Substitutions in an antibody against a bacterial peroxiredoxin

Target, a bacterial peroxiredoxin: MDEPLNLVLFSGTDDKLQAAAVLAAGAAALGKPVNVFLQYWALDAFRRDRIDRDHGLAPEAGPEGRTHVDDLRKAGQASWSETLRQAKDLGSIDIQACSLSMDLLGISESDLDPLVDGVEGVTAFYLNAGEGHMVFI

Starting antibody Fv, with heavy (HC) and light (LC) chains each numbered sequentially: VH: QVQLVQSGAEVKKPGSSVKVSCKASGYTITIYALNWVRQAPGQGLEWMGWILSFLRIEYYNPKFKGRVTITADKSTSTAYMELSSLRSEDTAVYYCARSASGGGMAYWGQGTTVTVSS VL: DIVMTQSPDSLAVSLGERATINCRSSQSLYYRRGNNFLEWYQQKPGQPPKLLIYKATNRASGVPDRFSGSGSGTDFTLTISSLQAEDVAVYYCFHGMNGQRTFGGGTKVEIK

This is the structural model for those sequences.
Amino acid sequence: MDEPLNLVLFSGTDDKLQAAAVLAAGAAALGKPVNVFLQYWALDAFRRDRIDRDHGLAPEAGPEGRTHVDDLRKAGQASWSETLRQAKDLGSIDIQACSLSMDLLGISESDLDPLVDGVEGVTAFYLNAGEGHMVFI
Amino acid sequence: QVQLVQSGAEVKKPGSSVKVSCKASGYTITIYALNWVRQAPGQGLEWMGWILSFLRIEYYNPKFKGRVTITADKSTSTAYMELSSLRSEDTAVYYCARSASGGGMAYWGQGTTVTVSS
Amino acid sequence: DIVMTQSPDSLAVSLGERATINCRSSQSLYYRRGNNFLEWYQQKPGQPPKLLIYKATNRASGVPDRFSGSGSGTDFTLTISSLQAEDVAVYYCFHGMNGQRTFGGGTKVEIK
């Protein structure tokens, strides 16, 4: 079994979440397992009542960034959450909420979208990460 | 309602190519993975490859060694599988199949018979 | 490559009796949280395949509850608890692990 791609997601903006989703989909397509660990603002974006909302863009995107994203959406570009749902159908992707971030943000497991597979702590995430590449977004 | 409708039967000579179409309705063809699976007469199922065209990702069974090309055209809602350098062993029924959310190939085309003979 | 081995190659079962089909993979299909990336397909004569079970144990939409999947790791079973006439078909296991996609050889189920 190939070593996993390990994605630690901190940022909750739509553009950064889309970048993470594309990386996950690419890895899954190549048969590489993917572990996703949701922290802070990325975790907040995966709440059931927030996952399909507009989460804005990173500051460097500027006003032109919004126009480009809107144009892609009109052309049928999938959202980051739709991309992740597809990626999970293509390969082995496990999405875990950081238990510490859950506590800090006051989020319960029932608040999370079904895309999230469970809740785990950092040490469990490290143990499951193996020798795979670790990417922070 | 998701439907996949494939092109009609083909008779081909060895060494030529075939291009089978799969027209999708009830969903956006570029968003979901579309698989191609074949079945030779009296034989089992054989997975050929898939495409997720919105991400420009395709993956092929290495058995076919570059003879297979899978594409999709959003404007016509149609996917294609092209198999080149045909051999008699390529005589089979060819299916397109879409992955479902949650797993598995839940939606199948009716199949396209390709016969390779001299 | 992950090799999928089905047994038996064919099976004759009386109407109303239990049919059991086995699938063994050369490598584990388990990946975290109880998930096994194993699917079961039914193919009736002259028809395209139909998804029955995904992730080893989950029935696809519209599949009768007499069909059940079980097993984990390398050993999996499809069970038809009470065989009906319309269940005459070939059954295939399938895996989608590590970028590989492979069907088992199939098991033909007939009425005894």

All structures and outcomes here are model-based predictions, and none has been tested experimentally.

Step 1. Does HC M105L reduce the binder's predicted affinity for the target?

Result: Yes, it reduces it. M105, in CDR-H3, has no lasting target contact, and with leucine there the complex cannot be modelled reliably. The contacts do not explain the loss, though methionine may support the loop from within. The starting design remains the baseline.

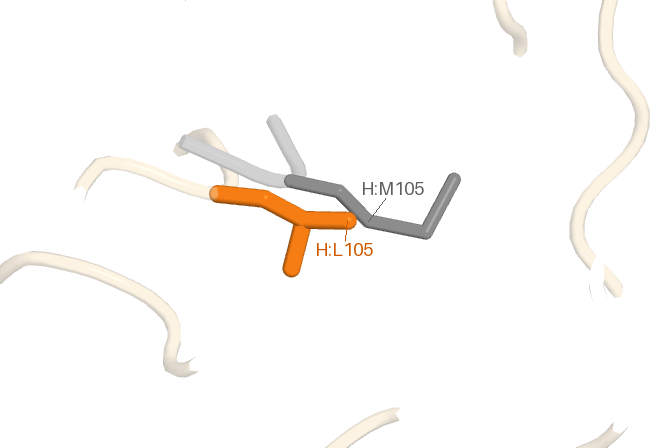
HC M105L, with the old side chain gray and the new one orange; target residues, blue in these close-ups, are too distant to appear. Here and below, any dashes link polar atoms that lie close in one sampled model; a bond that most other predictions lack is treated as absent in the text.

Step 2. Assuming the HC G103H variant were built, would it beat the baseline at binding the target?

Result: Probably not; they are predicted to be about even. The glycine backbone hydrogen-bonds to target D89, which histidine only brushes. Elsewhere, HC S101 meets target R85 and LC R101 bonds to the D89 backbone, perhaps compensating. Glycine stays.

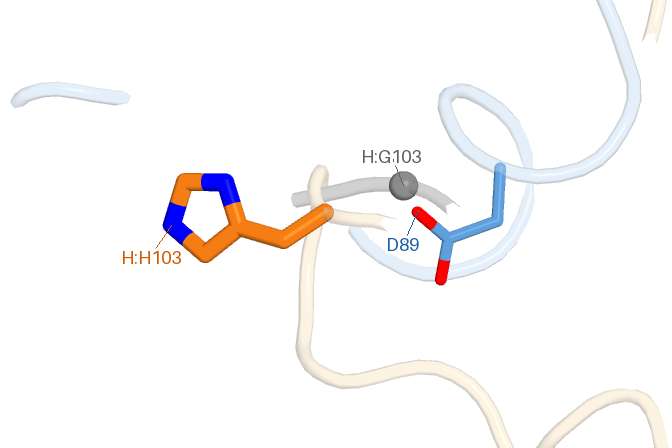
HC G103H beside target D89.

Step 3. Assess whether the LC G34T variant is likely to gain or lose affinity for the target.

Result: It is predicted to gain affinity. Glycine at this CDR-L1 position makes no steady contact, whereas threonine hydrogen-bonds to the backbone of target I93, in a strand. A small polar side chain seems to suit this spot, even though HC K74 loses its bond to target A75 and LC R33 its salt bridge to target D94. T34 joins the baseline.

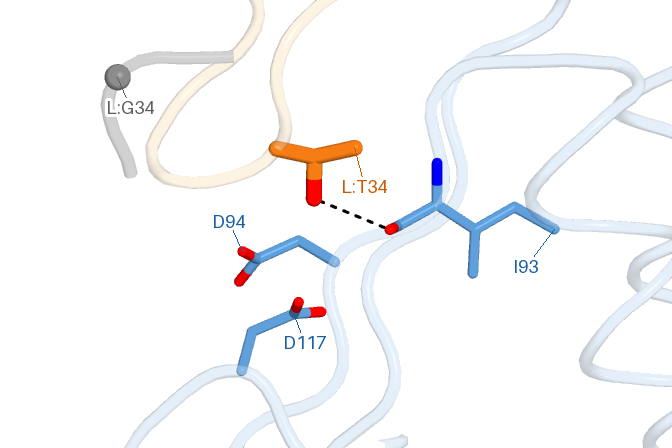
LC G34T near target I93, D94 and D117, with the old binder laid onto the new pose.

Step 4. Is binding to the target enhanced by HC F54Y together with HC Y59T?

Result: Yes, predicted binding is enhanced. In CDR-H2, tyrosine keeps phenylalanine's contacts with target Q77 and A78 and adds a hydrogen bond to target T83. The shorter T59 bonds to the backbone of target A29, which Y59 only grazes. HC K74 also regains its bond to target A75. Either new hydroxyl could account for the gain, and both substitutions are carried forward.

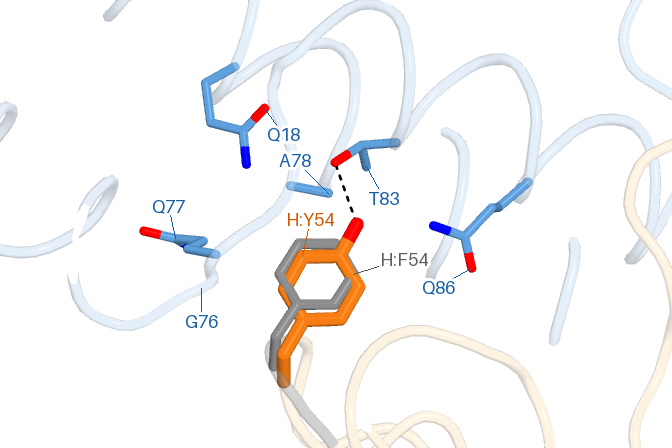
HC F54Y among target Q77, A78 and T83.

Step 5. Do HC I31S, HC A33V, HC I57L and LC R101K leave the target bound more firmly than the baseline does?

Result: Yes, more firmly, as modelled. In CDR-H1, S31 replaces a nonpolar contact with target G76 by a hydrogen bond to its backbone, and keeps the backbone bond to target Q86. V33 reaches target L90, which alanine hardly meets, and its backbone bonds to Q86.

L57 extends isoleucine's contact with target A25 to G26 and A29, a helical patch whose small residues leave room for an aliphatic side chain. K101 gives up arginine's bond to the target L90 backbone. The credit cannot be divided, and all four enter the baseline.

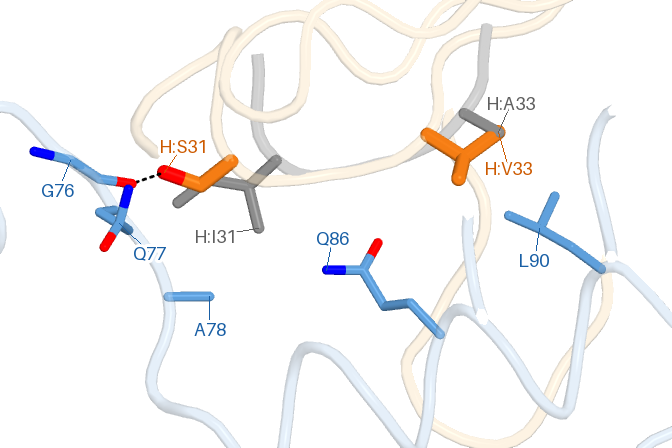
HC I31S and A33V near target G76, Q86 and L90.

Step 6. Which better describes the variant with HC S31G, L55D, S101D and G103P: a stronger binder than the baseline, or a weaker one?

Result: A much weaker one, by prediction. G31 loses serine's bond to target G76. D55 puts a charge near nonpolar target V22, and D101 gives up serine's bond to target E82, an acid that may repel it. P103 rests against target D89 but lacks the backbone NH with which glycine can bond to it. HC Y54 also loses its bond to target T83. None is kept.

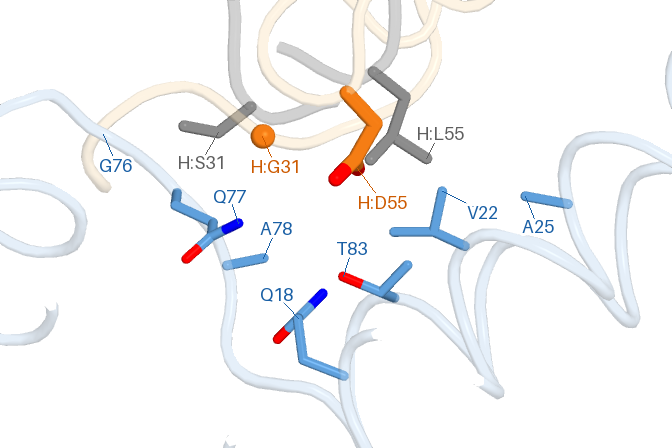
HC S31G and L55D near target V22, G76, Q77 and T83.

Step 7. Do HC Y54K and HC L55F reduce the binder's affinity for the target?

Result: Yes, predicted affinity falls sharply. Lysine only skims target Q77 and A78, losing both the ring's broad contact and the bond to target T83. F55 makes fuller contact than leucine, lying against target Q18, V22 and T83, but the bonds from HC S31 to target G76 and HC G102 to target D89 disappear. The missing ring is a plausible cause, though it is not isolated. The baseline stands.

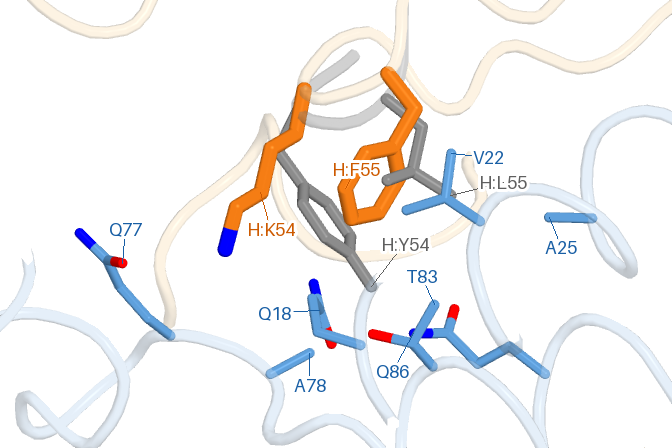
HC Y54K and L55F near target Q18, V22, Q77, A78 and T83.

Step 8. If a variant with HC Y54F and LC F37Y were built, would it beat the baseline?

Result: Probably not; their computed binding is about even. F54 keeps the ring contacts but cannot hydrogen-bond to target T83. Y37, in CDR-L1, still lies against target G91 and S92 and adds bonds to the backbones of target G91 and I93. CDR-H3 meanwhile trades its G102 and G103 backbone bonds to target D89 for one from S99. Gains and losses may cancel, and neither substitution is adopted.

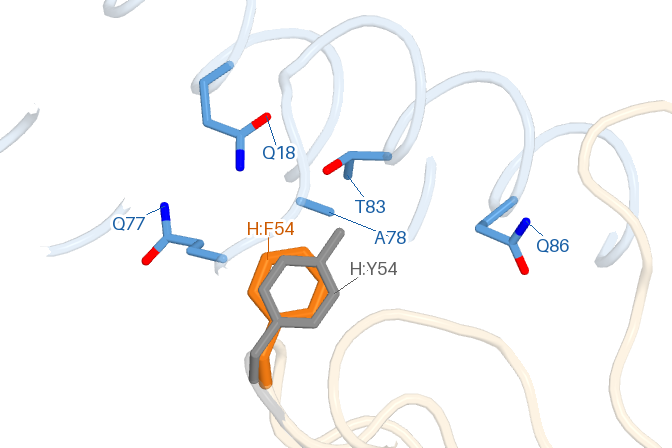
HC Y54F beside target Q77, A78 and T83.

Step 9. Assess whether HC Y54N, HC G102N, LC Y31Q and LC R32V together are likely to gain or lose affinity.

Result: They are predicted to lose a great deal. No reliable complex emerges, so only the old contacts can guide us. Y54 and G102 hydrogen-bond to target T83 and D89, respectively. Y31 covers target P33, S92 and D94, R32 forms salt bridges with target D94 and E120, and both bond to target N35. Disturbing so many anchors probably explains the loss. The baseline is unchanged.

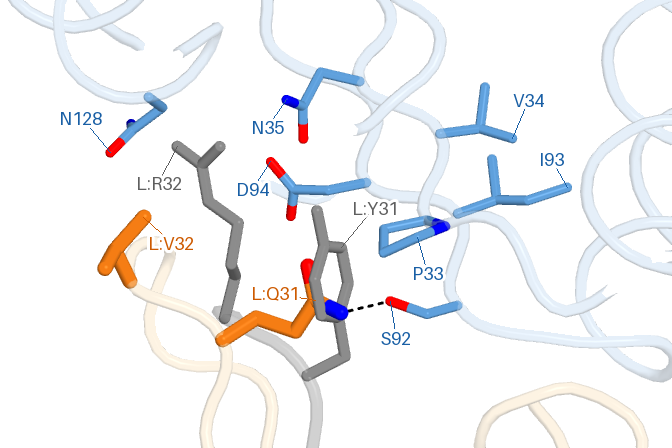
LC Y31Q and R32V near target P33, N35, S92 and D94.

Step 10. Is binding enhanced by HC S101G combined with LC Y31D, T34G and N98T?

Result: No, it is predicted to be diminished. G101 exchanges serine's bond to target E82 for a backbone bond to target D89. D31 loses tyrosine's broad contact and its bond to target N35, and brings an acid near target D94. G34 gives up threonine's contact with D94, undoing the gain of step 3. T98, like asparagine, stays at the fringe. The CDR-L1 losses seem the likeliest cause, and the set is dropped.

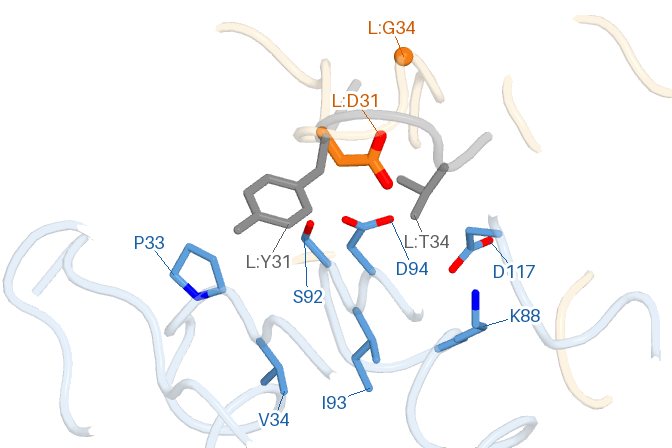
LC Y31D and T34G near target P33, S92, D94 and D117.

Step 11. Does LC G96K leave the target bound more firmly than the baseline does?

Result: Yes, more firmly, according to the prediction. Glycine in CDR-L3 only just reaches target L90. Lysine lies along target D89, forms a salt bridge with it and hydrogen-bonds to its backbone. Its positive charge may also ease the repulsion between D89 and nearby LC E39. In CDR-H3, backbone bonding to D89 shifts from G102 and G103 to G104. K96 joins the baseline.

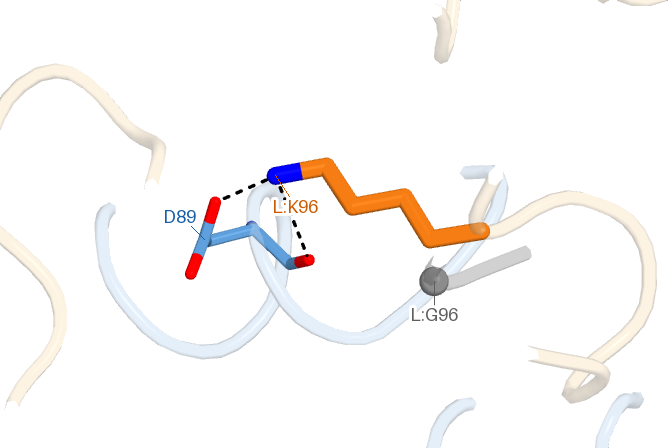
LC G96K beside target D89.

Step 12. Is the variant with HC L55R and HC G104E a stronger binder than the baseline, or a weaker one?

Result: A far weaker one is predicted, with no dependable placement on the target. In the baseline, L55 rests on target V22 and the G104 backbone bonds to target D89. Arginine would bring charge to a nonpolar contact, and glutamate would crowd an acid against an acid. Either could be responsible, and neither is kept.

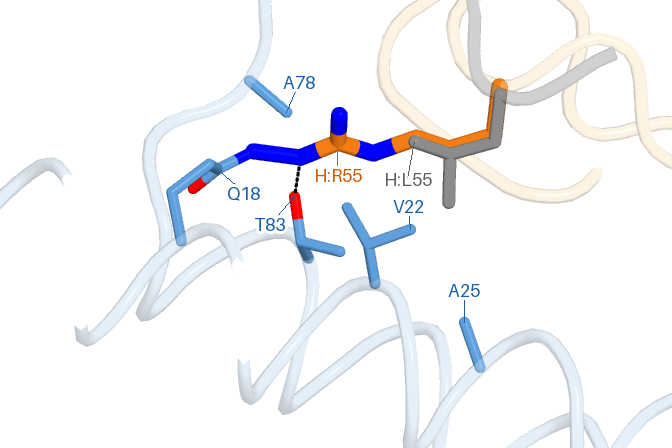
HC L55R near target Q18, V22, A25 and T83.

Step 13. Do HC Y54F, HC G104A, LC Y31W and LC T34A reduce the binder's affinity?

Result: Yes, they greatly reduce predicted affinity. F54 loses the hydrogen bond to target T83, and A104 the backbone bond to target D89. W31 contacts target M1, P33 and S92 but lacks tyrosine's bond to target N35. A34 loses threonine's bond to target D94 and its contact with target D117. Each substitution looks mild, yet each removes a polar link, and the costs probably add up. The baseline stays.

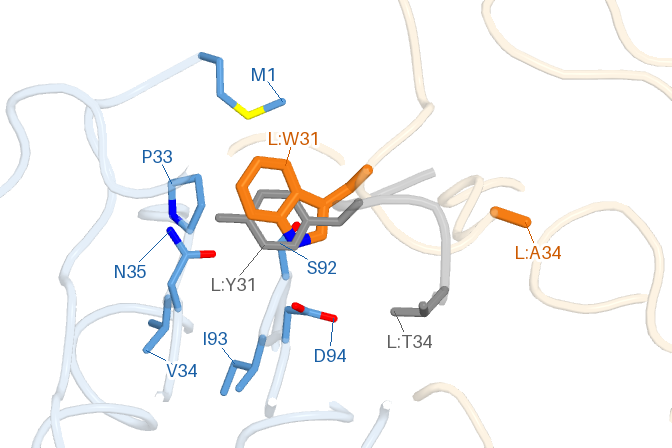
LC Y31W and T34A near target M1, P33, N35, S92 and D94.

Step 14. Assuming a variant with HC T59I, HC G103A, LC R32Q and LC G99N were built, would it beat the baseline?

Result: Probably not; it is predicted to fall short. I59 touches target A29 but has no hydroxyl to bond to its backbone. Neutral Q32 loses the salt bridges to target D94 and E120 and the bond to target N35. A103 and N99 make only glancing contact, like the glycines they replace, although HC G104 loses its bond to target D89. The lost polar contacts are a likely explanation. None is carried forward.

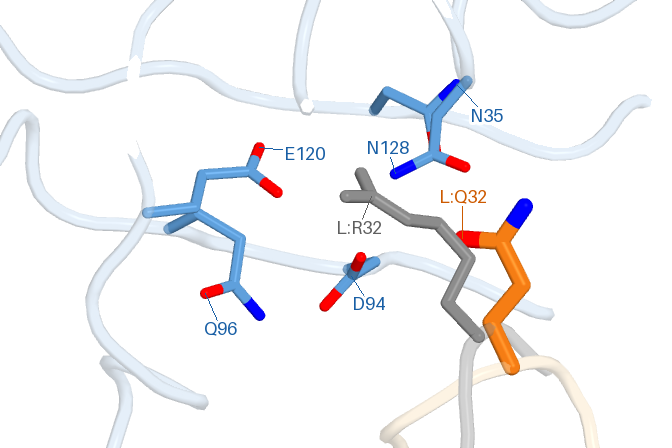
LC R32Q near target N35, D94, E120 and N128.

Step 15. Assess whether HC T30D, HC L52F, HC L57I and LC R32F together are likely to gain or lose affinity.

Result: A large loss is predicted. D30 gives up threonine's faint contact with target A75 and G76, while F52 meets target Q86 more fully than leucine does. I57 sits only loosely over target A25, G26 and A29. F32 makes no lasting contact, probably because a nonpolar ring offers little to the acids that arginine pairs with. The baseline is retained.

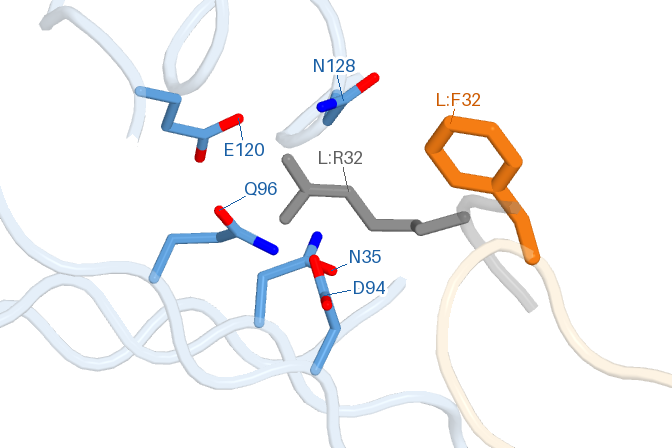
LC R32F near target N35, D94, E120 and N128.

Step 16. Is binding enhanced by HC T59Y, HC S99P, LC F37Y and LC G99P?

Result: No, predicted binding is essentially unaltered. Y59 loses threonine's bond to target A29, and HC P99 turns a hydrogen bond with target D89 into simple contact. In return, Y37 bonds to the backbone of target I93, and LC P99 settles against target A29 and G31, where glycine makes little contact. These changes appear to balance, so the set is not adopted.

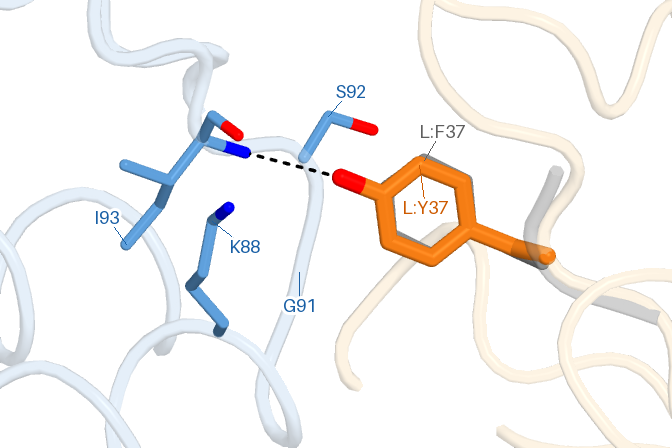
LC F37Y near target G91, S92 and I93.

The best design is the baseline from step 11, which carries HC I31S, A33V, F54Y, I57L and Y59T with LC G34T, G96K and R101K. Its interface is modelled with confidence, and it is predicted to bind far better than the starting design.

Final sequence: VH: QVQLVQSGAEVKKPGSSVKVSCKASGYTITSYVLNWVRQAPGQGLEWMGWILSYLRLETYNPKFKGRVTITADKSTSTAYMELSSLRSEDTAVYYCARSASGGGMAYWGQGTTVTVSS VL: DIVMTQSPDSLAVSLGERATINCRSSQSLYYRRTNNFLEWYQQKPGQPPKLLIYKATNRASGVPDRFSGSGSGTDFTLTISSLQAEDVAVYYCFHKMNGQKTFGGGTKVEIK

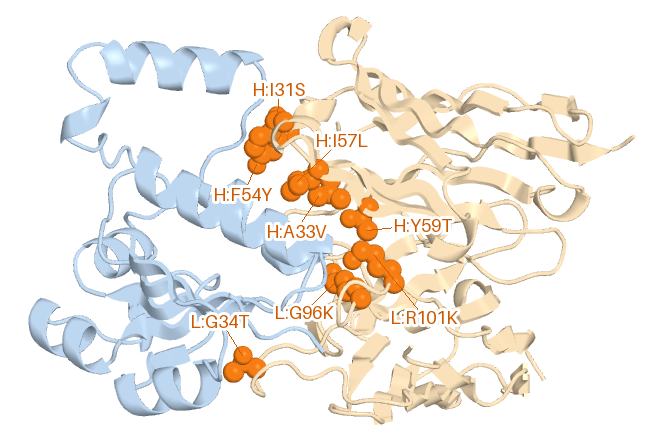
The whole final complex, with the target pale blue, the binder pale orange and side chains that differ from the start as orange spheres.

Against this target, the predictions favor positive charge facing its acids: LC K96 for target D89, and LC R32 for target D94 and E120. They also favor small hydrogen-bonding side chains, most clearly LC T34. HC S31 and T59 play that role against exposed backbone at target G76 and A29, though both arrive with other substitutions.

Aromatic rings suit HC 54, over target G76 to A78 and T83, and LC 31, over target P33 and S92, with tyrosine adding a hydrogen bond at each. The helical surfaces around target V22, A25, A29 and L90 favor nonpolar partners such as HC L55, L57, W50 and V33. Glycine at HC 104 appears to let the backbone approach target D89.

The predictions argue against charge at HC 55, new acids near target E82, D89 or D94, losing the ring at HC 54, and replacing LC Y31, LC R32 or HC G104. These warnings come from combined substitutions, so individual blame is uncertain. HC M105 is also best kept, since even leucine at this non-contacting position lowers predicted binding.